# Reviewing a minibinder against an OmpW family protein

The target was an OmpW family protein from Pseudomonadota, a family of outer-membrane β-barrels. Its site was a largely hydrophobic face of strands running from Phe199 past Phe61 to Phe97, with a charged patch nearby.

Target sequence: MRKPNTCRLAATLAGALLAAGVHAEPLGLDVSVGLVGVLPDIKSPVVGADANDRYVPIVNFTYYLSDHFALNTAAGITRHEFDNAGGKLGKASMAPFHLMAQYHFMPKANFRPYVGVGIHHTIFFNQEGPAFDLLKDFPSDTGAVLQAGFSYSVSKEYFVNVDVKKFYLETDVAFKGAPKLETIELNPLLVGIAFGKQF

Starting binder, 76 residues in three helices: GDDDDEAAEAEATRRLLEAFEEALASDDPEAVRDFFDSLVEIAREYAGEEFVSAGVLPQLMVDLFLARRRAAEAAQ

Co-folded model of the target and the binder:
């Protein structure tokens, strides 16, 4: 079996969009870089875990399929410290990969508000710490994302973006060799500001 | 440790901003490819191959944008 997922997905999407483009002008790509606050909203009744807020770099890509409709994704990594009443549990990194479908209300204006819905697939990695070393690796999670934001043009090609996303994100906690102890809800709120260019 | 984590994040951020400044300065839409290639290299060094392997969506968007733009230019 050849490498099925990435190459086949790319070829299929490229083919469909190129075919659909018979009716359309070249579509723009917005690229922006900024800072995002990752603010967990943890529910962990058994372990009692909590995590710090983090402010990390983020790169955003938005591909417009029409005047009003766009696809949006972002890349970033966030590393959080977890604790409970007993003290430090450990640290873990996560990468919340996500794909959003956006509707832009005023796509030709300088102020361009939008809403979005989408899905995330979040991987966890580099977990370590006094309690975390005793745990199984945290499983990845797939869930919903809700989004609202706006871009504001500062020139023909440059813009500022403000964005809020709510992730529905959870993972399992279990000691090595043992059944699941609990599912911890993380449910972070992501609040970002970025500067970008329309290509 | 905590200091090592902060230093690694700061270096990755500095490199990201440098690569982005280059993309902002270019008039060539193909500069998006160069930016994405820099982003992948920064991500590999900061976060490792697992992160790079999972992050296919930005690559798809860049590839589709450039393919559509080239097709439109060829049709003129």
């Amino acid at each position: 079996m050849r490498k099925p997922n990435t190459c086949r997905l790319a070829a299929t999407l490229a083919g469909a969009l190129l075919a659909a483009g018979v009716h359309a002008e070249p579509l723009g790509l917005d690229v922006s870089v900024g800072l995002v606050g990752v603010l967990p909203d943890i529910k962990s009744p058994v372990v009692g875990a909590d995590a710090n807020d983090r402010y990390v770099p983020i790169v955003n890509f938005t591909y417009y399929l029409s005047d009003h409709f766009a696809l949006n994704t972002a890349a970033g990594i966030t590393r959080h410290e977890f604790d409970n009443a007993g003290g430090k549990l450990g640290k873990a990194s996560m990468a919340p990969f996500h794909l959003m479908a956006q509707y832009h209300f005023m796509p030709k204006a300088n102020f361009r508000p939008y809403v979005g819905v989408g899905i995330h697939h979040t991987i966890f990695f580099n977990q370590e710490g006094p309690a975390f070393d005793l745990l199984k690796d945290f499983p990845s999670d797939t869930g919903a994302v809700l989004q609202a934001g706006f871009s504001y043009s500062v020139s023909k090609e440059y813009f500022v973006n403000v964005d809020v996303k709510k992730f529905y994100l959870e993972t399992d906690v279990a000691f090595k060799g043992a059944p699941k102890l609990e599912t911890i809800e993380l449910n972070p709120l992501l609040v970002g500001i970025a500067f970008g260019k329309q290509f | 440790g905590d200091d090592d984590d902060e230093a690694a994040e700061a270096e990755a951020t500095r490199r990201l901003l440098e690569a982005f400044e280059e993309a902002l300065a270019s008039d060539d839409p193909e500069a998006v490819r160069d930016f994405f290639d820099s982003l992948v290299e920064i991500a590999r060094e900061y976060a490792g191959e697992e992160f790079v392997s999972a992050g296919v969506l930005p690559q798809l968007m860049v590839d589709l944008f450039l393919a559509r733009r080239r097709a439109a230019e060829a049709a003129q």

All structures and effects on binding were computed, not measured. Each step modified the running best. Substitutions are always in the binder, and the residues they contact are the target's.

## The outer helices

Step 1 combined L24A, L60R and R69M. Binder Leu24 had packed against Tyr158, Phe195 and Lys197, Leu60 had met Ala10, and Arg69 had no stable partner. All told, the variant was predicted to bind far more weakly. No reliable pose emerged, though lost packing at position 24 was a plausible cause.

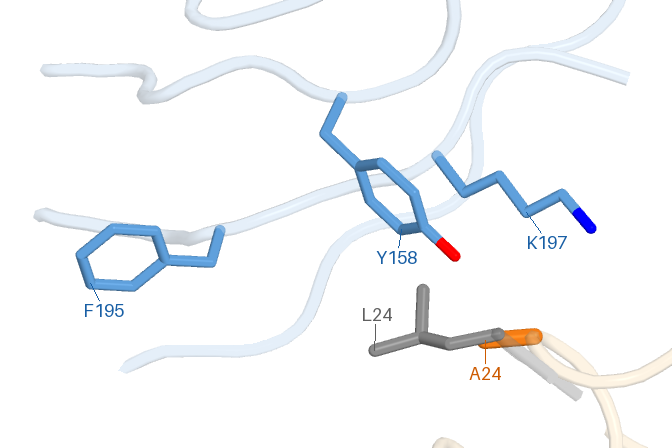
L24A beside target Tyr158, Phe195 and Lys197, with the old side chain gray, the new one orange and target residues blue. Here and below, any dashes link polar atoms that lie close in one sampled model; the discussion ignores those that don't recur across predictions.

Step 2 tried T13I, F65W and R68F. Binder Thr13 had rested on Pro57 and Phe65 on Gly28, Leu29, Tyr63 and Phe199, while Arg68 had grazed Tyr63 and its surroundings. Put simply, the modelled binder stuck far less tightly. Its placement was uncertain, but the larger tryptophan may have crowded its site.

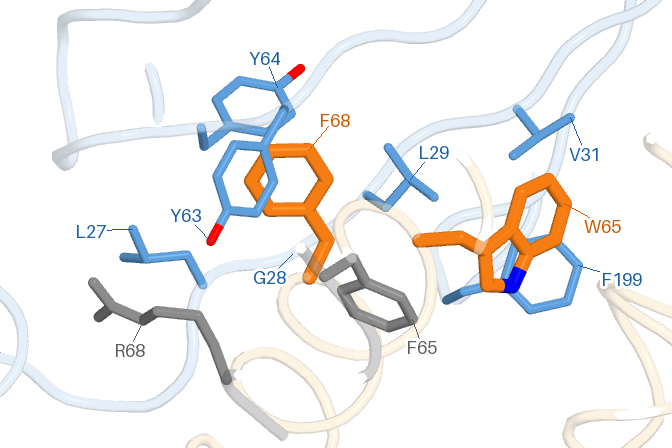
R68F and F65W, laid onto the earlier pose, near target Leu29, Tyr63 and Phe199.

Step 3 introduced L17K, V62A, L64F and R69S. Binder Leu17 had brushed Val33, Val62 had met target Phe61, Leu64 had met target Leu17, and Arg69 lacked a partner. Under these substitutions, predicted affinity fell sharply. Without a dependable pose, no single cause could be identified.

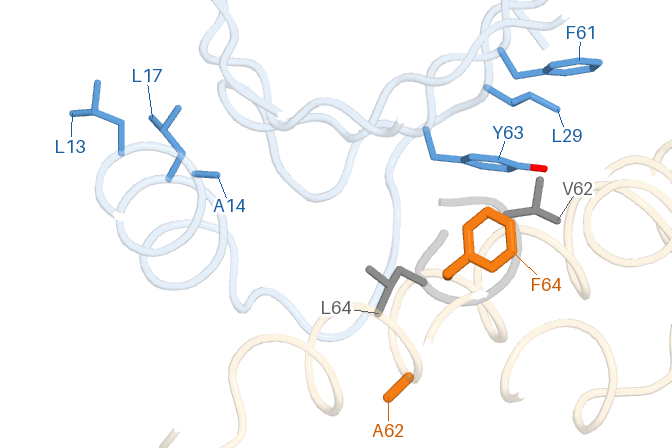
L64F and V62A near target Leu17, Phe61 and Tyr63.

## The strands around target Phe195 and Phe199

Step 4 paired A7E with A23F. Binder Ala7 had no lasting contact, and Ala23 had only skimmed Lys197 and Phe199. Predicted binding improved, and the variant became the running best. Phe23 packed against Val31, Lys197 and Phe199 while Glu7 stayed free, suggesting that the ring filled an underused hydrophobic space.

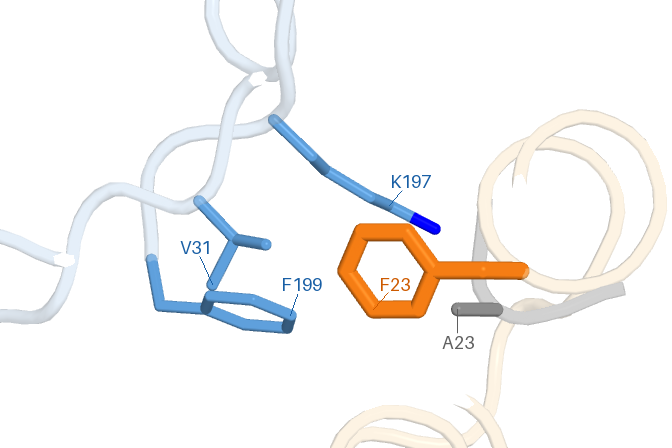
A23F beside target Val31, Lys197 and Phe199.

Step 5 made L24H and L39Y. Binder Leu24 had lain against Tyr158 and Phe195, and Leu39 against Val59 and Phe61. Overall, the variant was expected to bind much more weakly. His24 hydrogen-bonded to Tyr158 but lost Phe195 and the backbone bond to Lys197, and Tyr39 lost target Phe61. These more polar rings probably fitted less well than leucine.

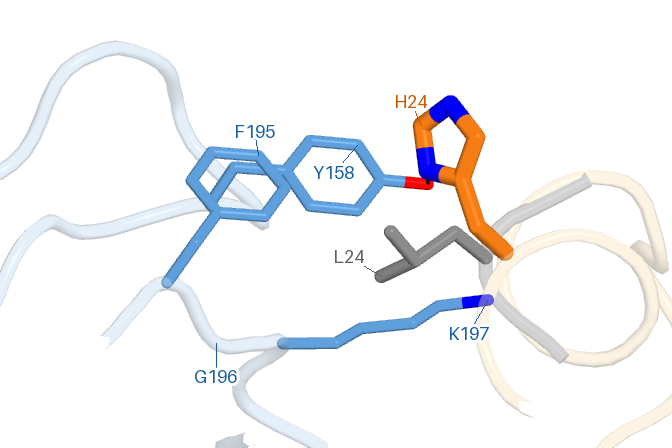
L24H among target Tyr158, Phe195, Gly196 and Lys197.

Step 6 brought F20H, D28S and F36L. Binder Phe20 had covered Ser32, Val33 and Phe195, Asp28 had no steady partner, and Phe36 had grazed target Phe61. In the model the binder stuck more tightly, and all three were carried forward. His20 kept Val33 and hydrogen-bonded to the Phe195 backbone, Leu36 packed against Phe61, and Ser28 stayed free. Either new contact could have helped.

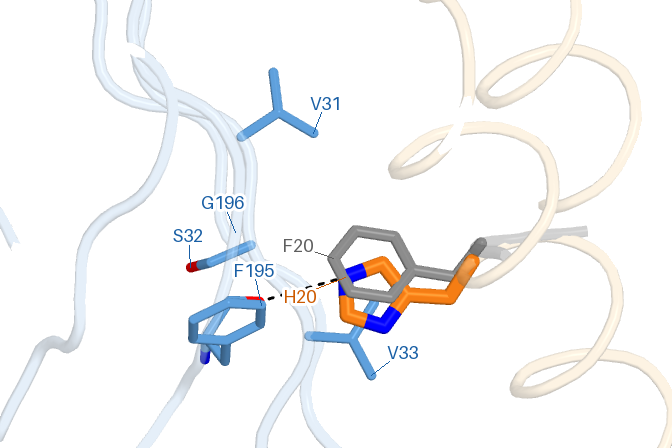
F20H beside target Val33, Phe195 and Gly196.

Step 7 combined H20W, F23L, A54H and F65I. Binder His20 had bonded to the Phe195 backbone, Phe23 had met Val31, Lys197 and Phe199, Ala54 had touched Phe97, and Phe65 had spanned Leu27 to Leu29, Tyr63 and Phe199. Under this set, computed affinity went down. Trp20 packed more widely but lost the bond, Leu23 kept only Phe199, His54 added Ile123, and Ile65 lost Gly28 and Phe199. Binder Leu24 also left Tyr158, so several losses may have added up.

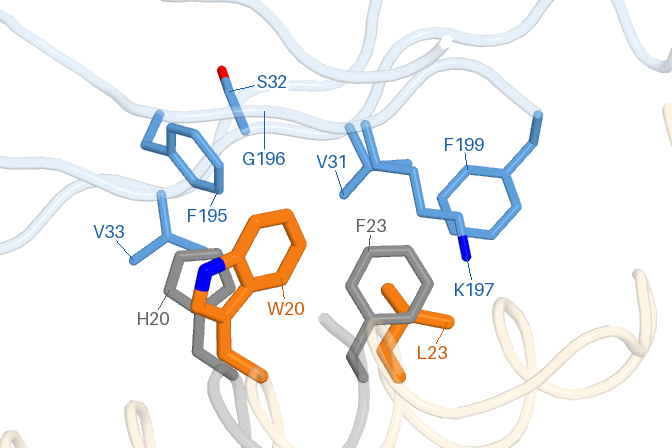
H20W and F23L near target Val31, Val33, Phe195 and Phe199.

## The central face and the charged patch

Step 8 tried F23L, F51A, A54S and M61F. Binder Phe23 had lain on Val31, Lys197 and Phe199, Phe51 on Ala95, Phe97 and Phe125, and Ala54 on Phe97. Met61 had touched Leu17, Phe61, Tyr63, Leu71 and Thr73. Binding was predicted to improve, making this the running best. Leu23 retained Val31 and Phe199, Ala51 met Ile77, and Ser54 kept Phe97. The binder's new Phe61 left Leu17 but added Asn72 and Leu99. Its flat ring plausibly suited this aromatic and aliphatic surface, although it was not tested alone.

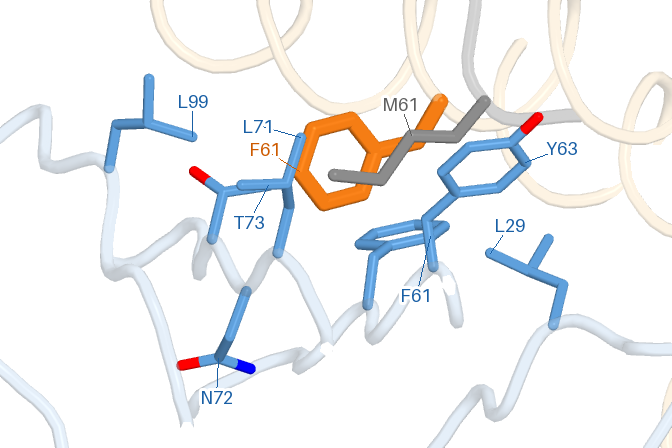
M61F among target Phe61, Tyr63, Leu71, Thr73 and Leu99.

Step 9 paired D2W with P29F. Binder Asp2 had formed a salt bridge with Lys91 while close to the like-charged Glu81, and Pro29 had skimmed Phe199. All told, the variant was predicted to bind no differently. Trp2 packed against Glu81 and Lys91, perhaps trading away attraction and repulsion together, and Phe29 remained peripheral.

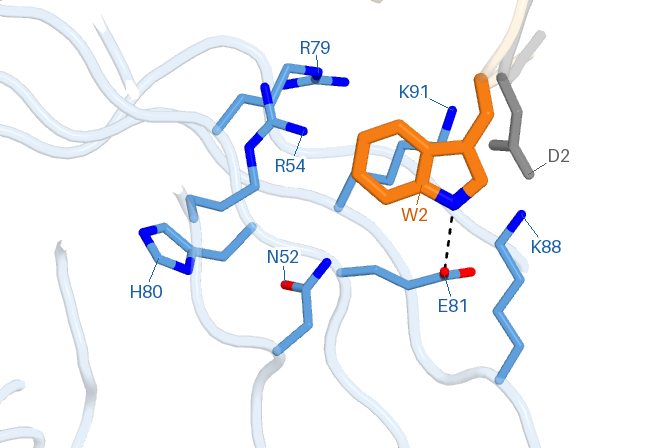
D2W near target Glu81 and Lys91.

Step 10 made L23I, E50Y, F61A and F65L. Binder Leu23 had contacted Val31 and Phe199, Glu50 had met Phe125, and Phe61 and Phe65 had covered the surface around Tyr63. Simply put, the modelled binder held far less tightly. No trustworthy pose was found, and shrinking both central rings was the likeliest explanation.

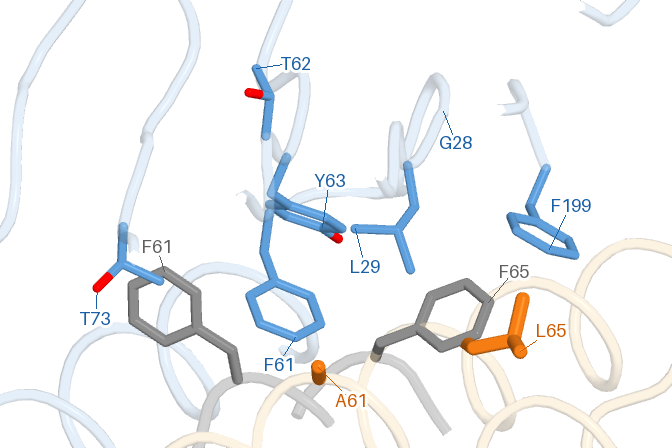
F61A and F65L near target Leu29, Phe61, Tyr63 and Phe199.

## The interface margins

Step 11 introduced L23F, A51Y and L64A. Binder Leu23 had rested on Val31 and Phe199, Ala51 on Ile77, and Leu64 on Tyr63. Under these changes, predicted affinity held steady. Phe23 regained Lys197, Tyr51 reached Ala95, Phe97 and the Gly76 backbone, and Ala64 touched Leu17 and Tyr63. Losses elsewhere, including binder Leu24's backbone bond to Lys197, may have offset the gains.

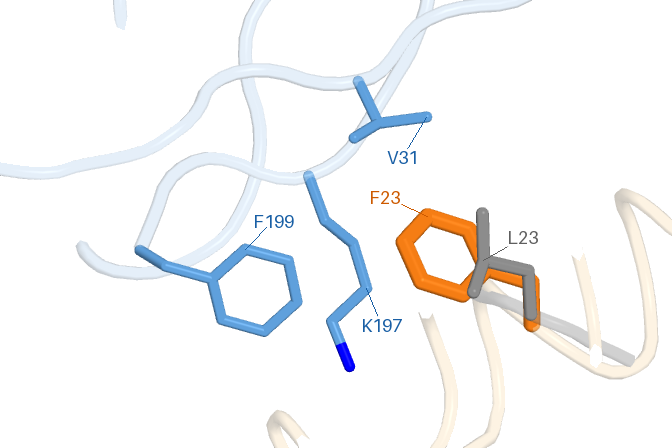
L23F beside target Val31, Lys197 and Phe199.

Step 12 combined S53M and L64E. Binder Ser53 had touched Phe97, and Leu64 had touched Tyr63. Computed binding stayed about level. Met53 added Cys7 and Glu64 added Leu18, while binder Arg68 lost hydrogen bonds to the target backbone. Position 64 seemed exposed enough to accept a charge.

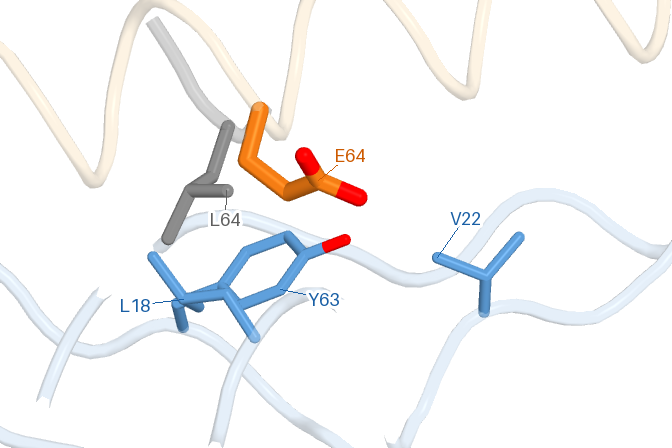
L64E near target Leu18, Val22 and Tyr63.

Step 13 tried D2Y and L57M. Binder Asp2 had sat by Glu81 and Lys91, and Leu57 on Thr73 and Leu99. On balance, the variant was expected to bind about as well. Tyr2 lay against Gly90, Lys91 and Glu128, and Met57 kept the same partners, as might be expected of a similar hydrophobic chain.

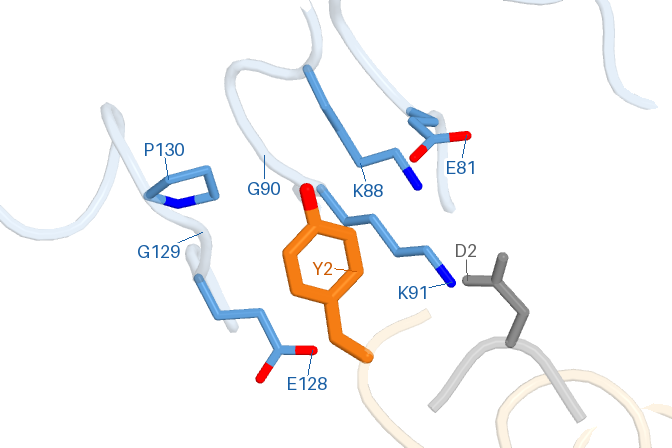
D2Y near target Gly90, Lys91 and Glu128, with the old binder laid onto the new pose.

## The strands around target Val31

Step 14 brought H20F, L23F, A47F and V62I. Binder His20 had engaged Val33 and Phe195, Leu23 had met Val31 and Phe199, Ala47 had met Ile77 and Phe125, and Val62 had touched target Phe61. The binder was predicted to stick much as before. Phe20 lost the backbone bond but added Ser32, Phe23 added Lys197, Phe47 kept only Ile77, and Ile62 made glancing contact. The histidine's bond therefore appeared dispensable in this combination.

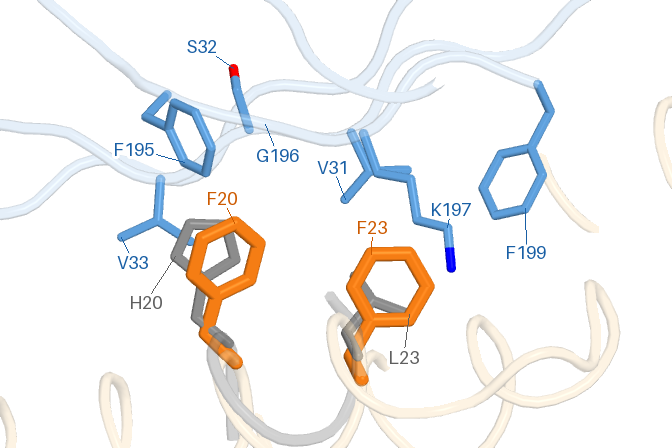
H20F and L23F near target Val31, Val33, Phe195 and Phe199.

Step 15 paired F35S with A67Y. Binder Phe35 had bridged Val31, Val33, Val59 and Phe61, whereas Ala67 had no regular partner. Under this pair, modelled affinity dropped steeply. Ser35 made no stable contact, Tyr67 met Leu18, and the pose shifted, with binder Leu16 leaving Val33 and Val59. Removing the ring probably unseated the binder, though the tyrosine could have contributed.

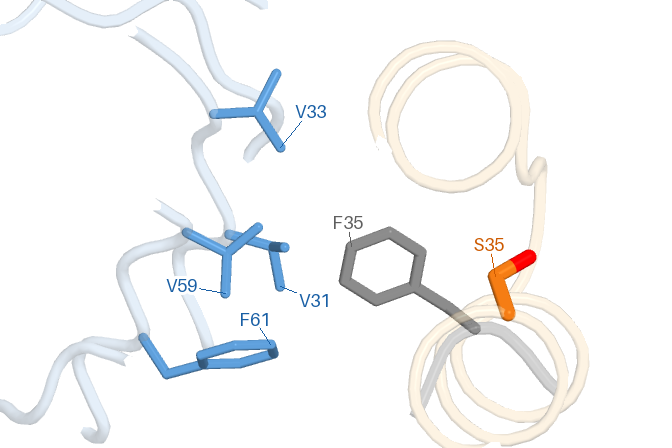
F35S beside target Val31, Val33, Val59 and Phe61.

Step 16 made V32I and S53E. Binder Val32 had leaned on Phe199, and Ser53 on Phe97. Predicted binding held. Ile32 added Leu29 and Glu53 kept Phe97, suggesting that both positions had some latitude.

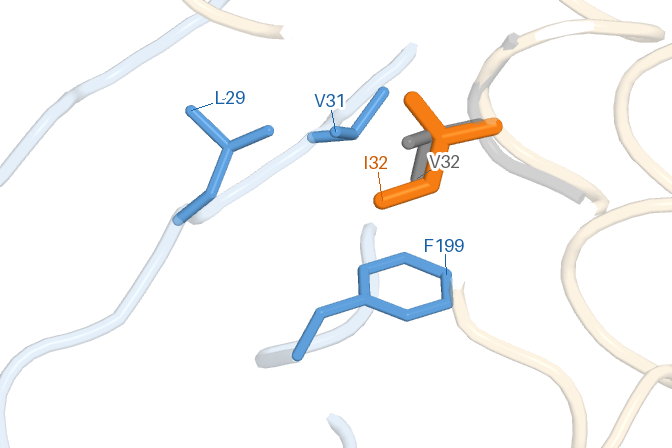
V32I near target Leu29, Val31 and Phe199.

## What the target wants

The best design came from step 8 and was predicted to bind far better than the start, with a confidently modelled interface. It carried A7E, F20H, A23L, D28S, F36L, F51A, A54S and M61F.

Final binder: GDDDDEEAEAEATRRLLEAHEELLASDSPEAVRDFLDSLVEIAREYAGEEAVSSGVLPQLFVDLFLARRRAAEAAQ

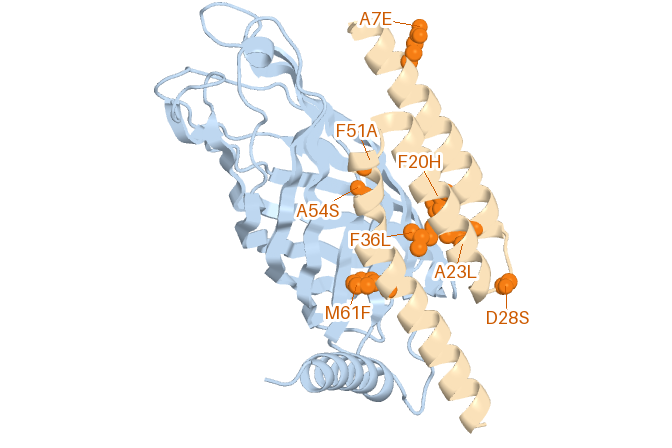
The final complex, with the target pale blue, the binder pale orange and side chains that differ from the start as orange spheres.

The predictions favored broad hydrophobic coverage of the strands, although grouped substitutions left each residue's share uncertain. On the binder, that meant phenylalanine at 35 over target Val31, Val33 and Val59, and at 61 and 65 around target Tyr63. It also meant leucine at 24 against Tyr158 and Phe195, and at 39 against Val59 and Phe61. Position 23 accepted leucine or phenylalanine beside Phe199, and position 20 accepted histidine or phenylalanine beside Phe195.

Binder positions 2, 29, 51 and 53 tolerated varied chemistry, and extra contacts there brought no clear predicted gain. The predictions argued against shrinking the rings at 35 and 61, replacing Phe65 with either tryptophan or an aliphatic chain, and exchanging Leu24 or Leu39 for smaller or more polar residues.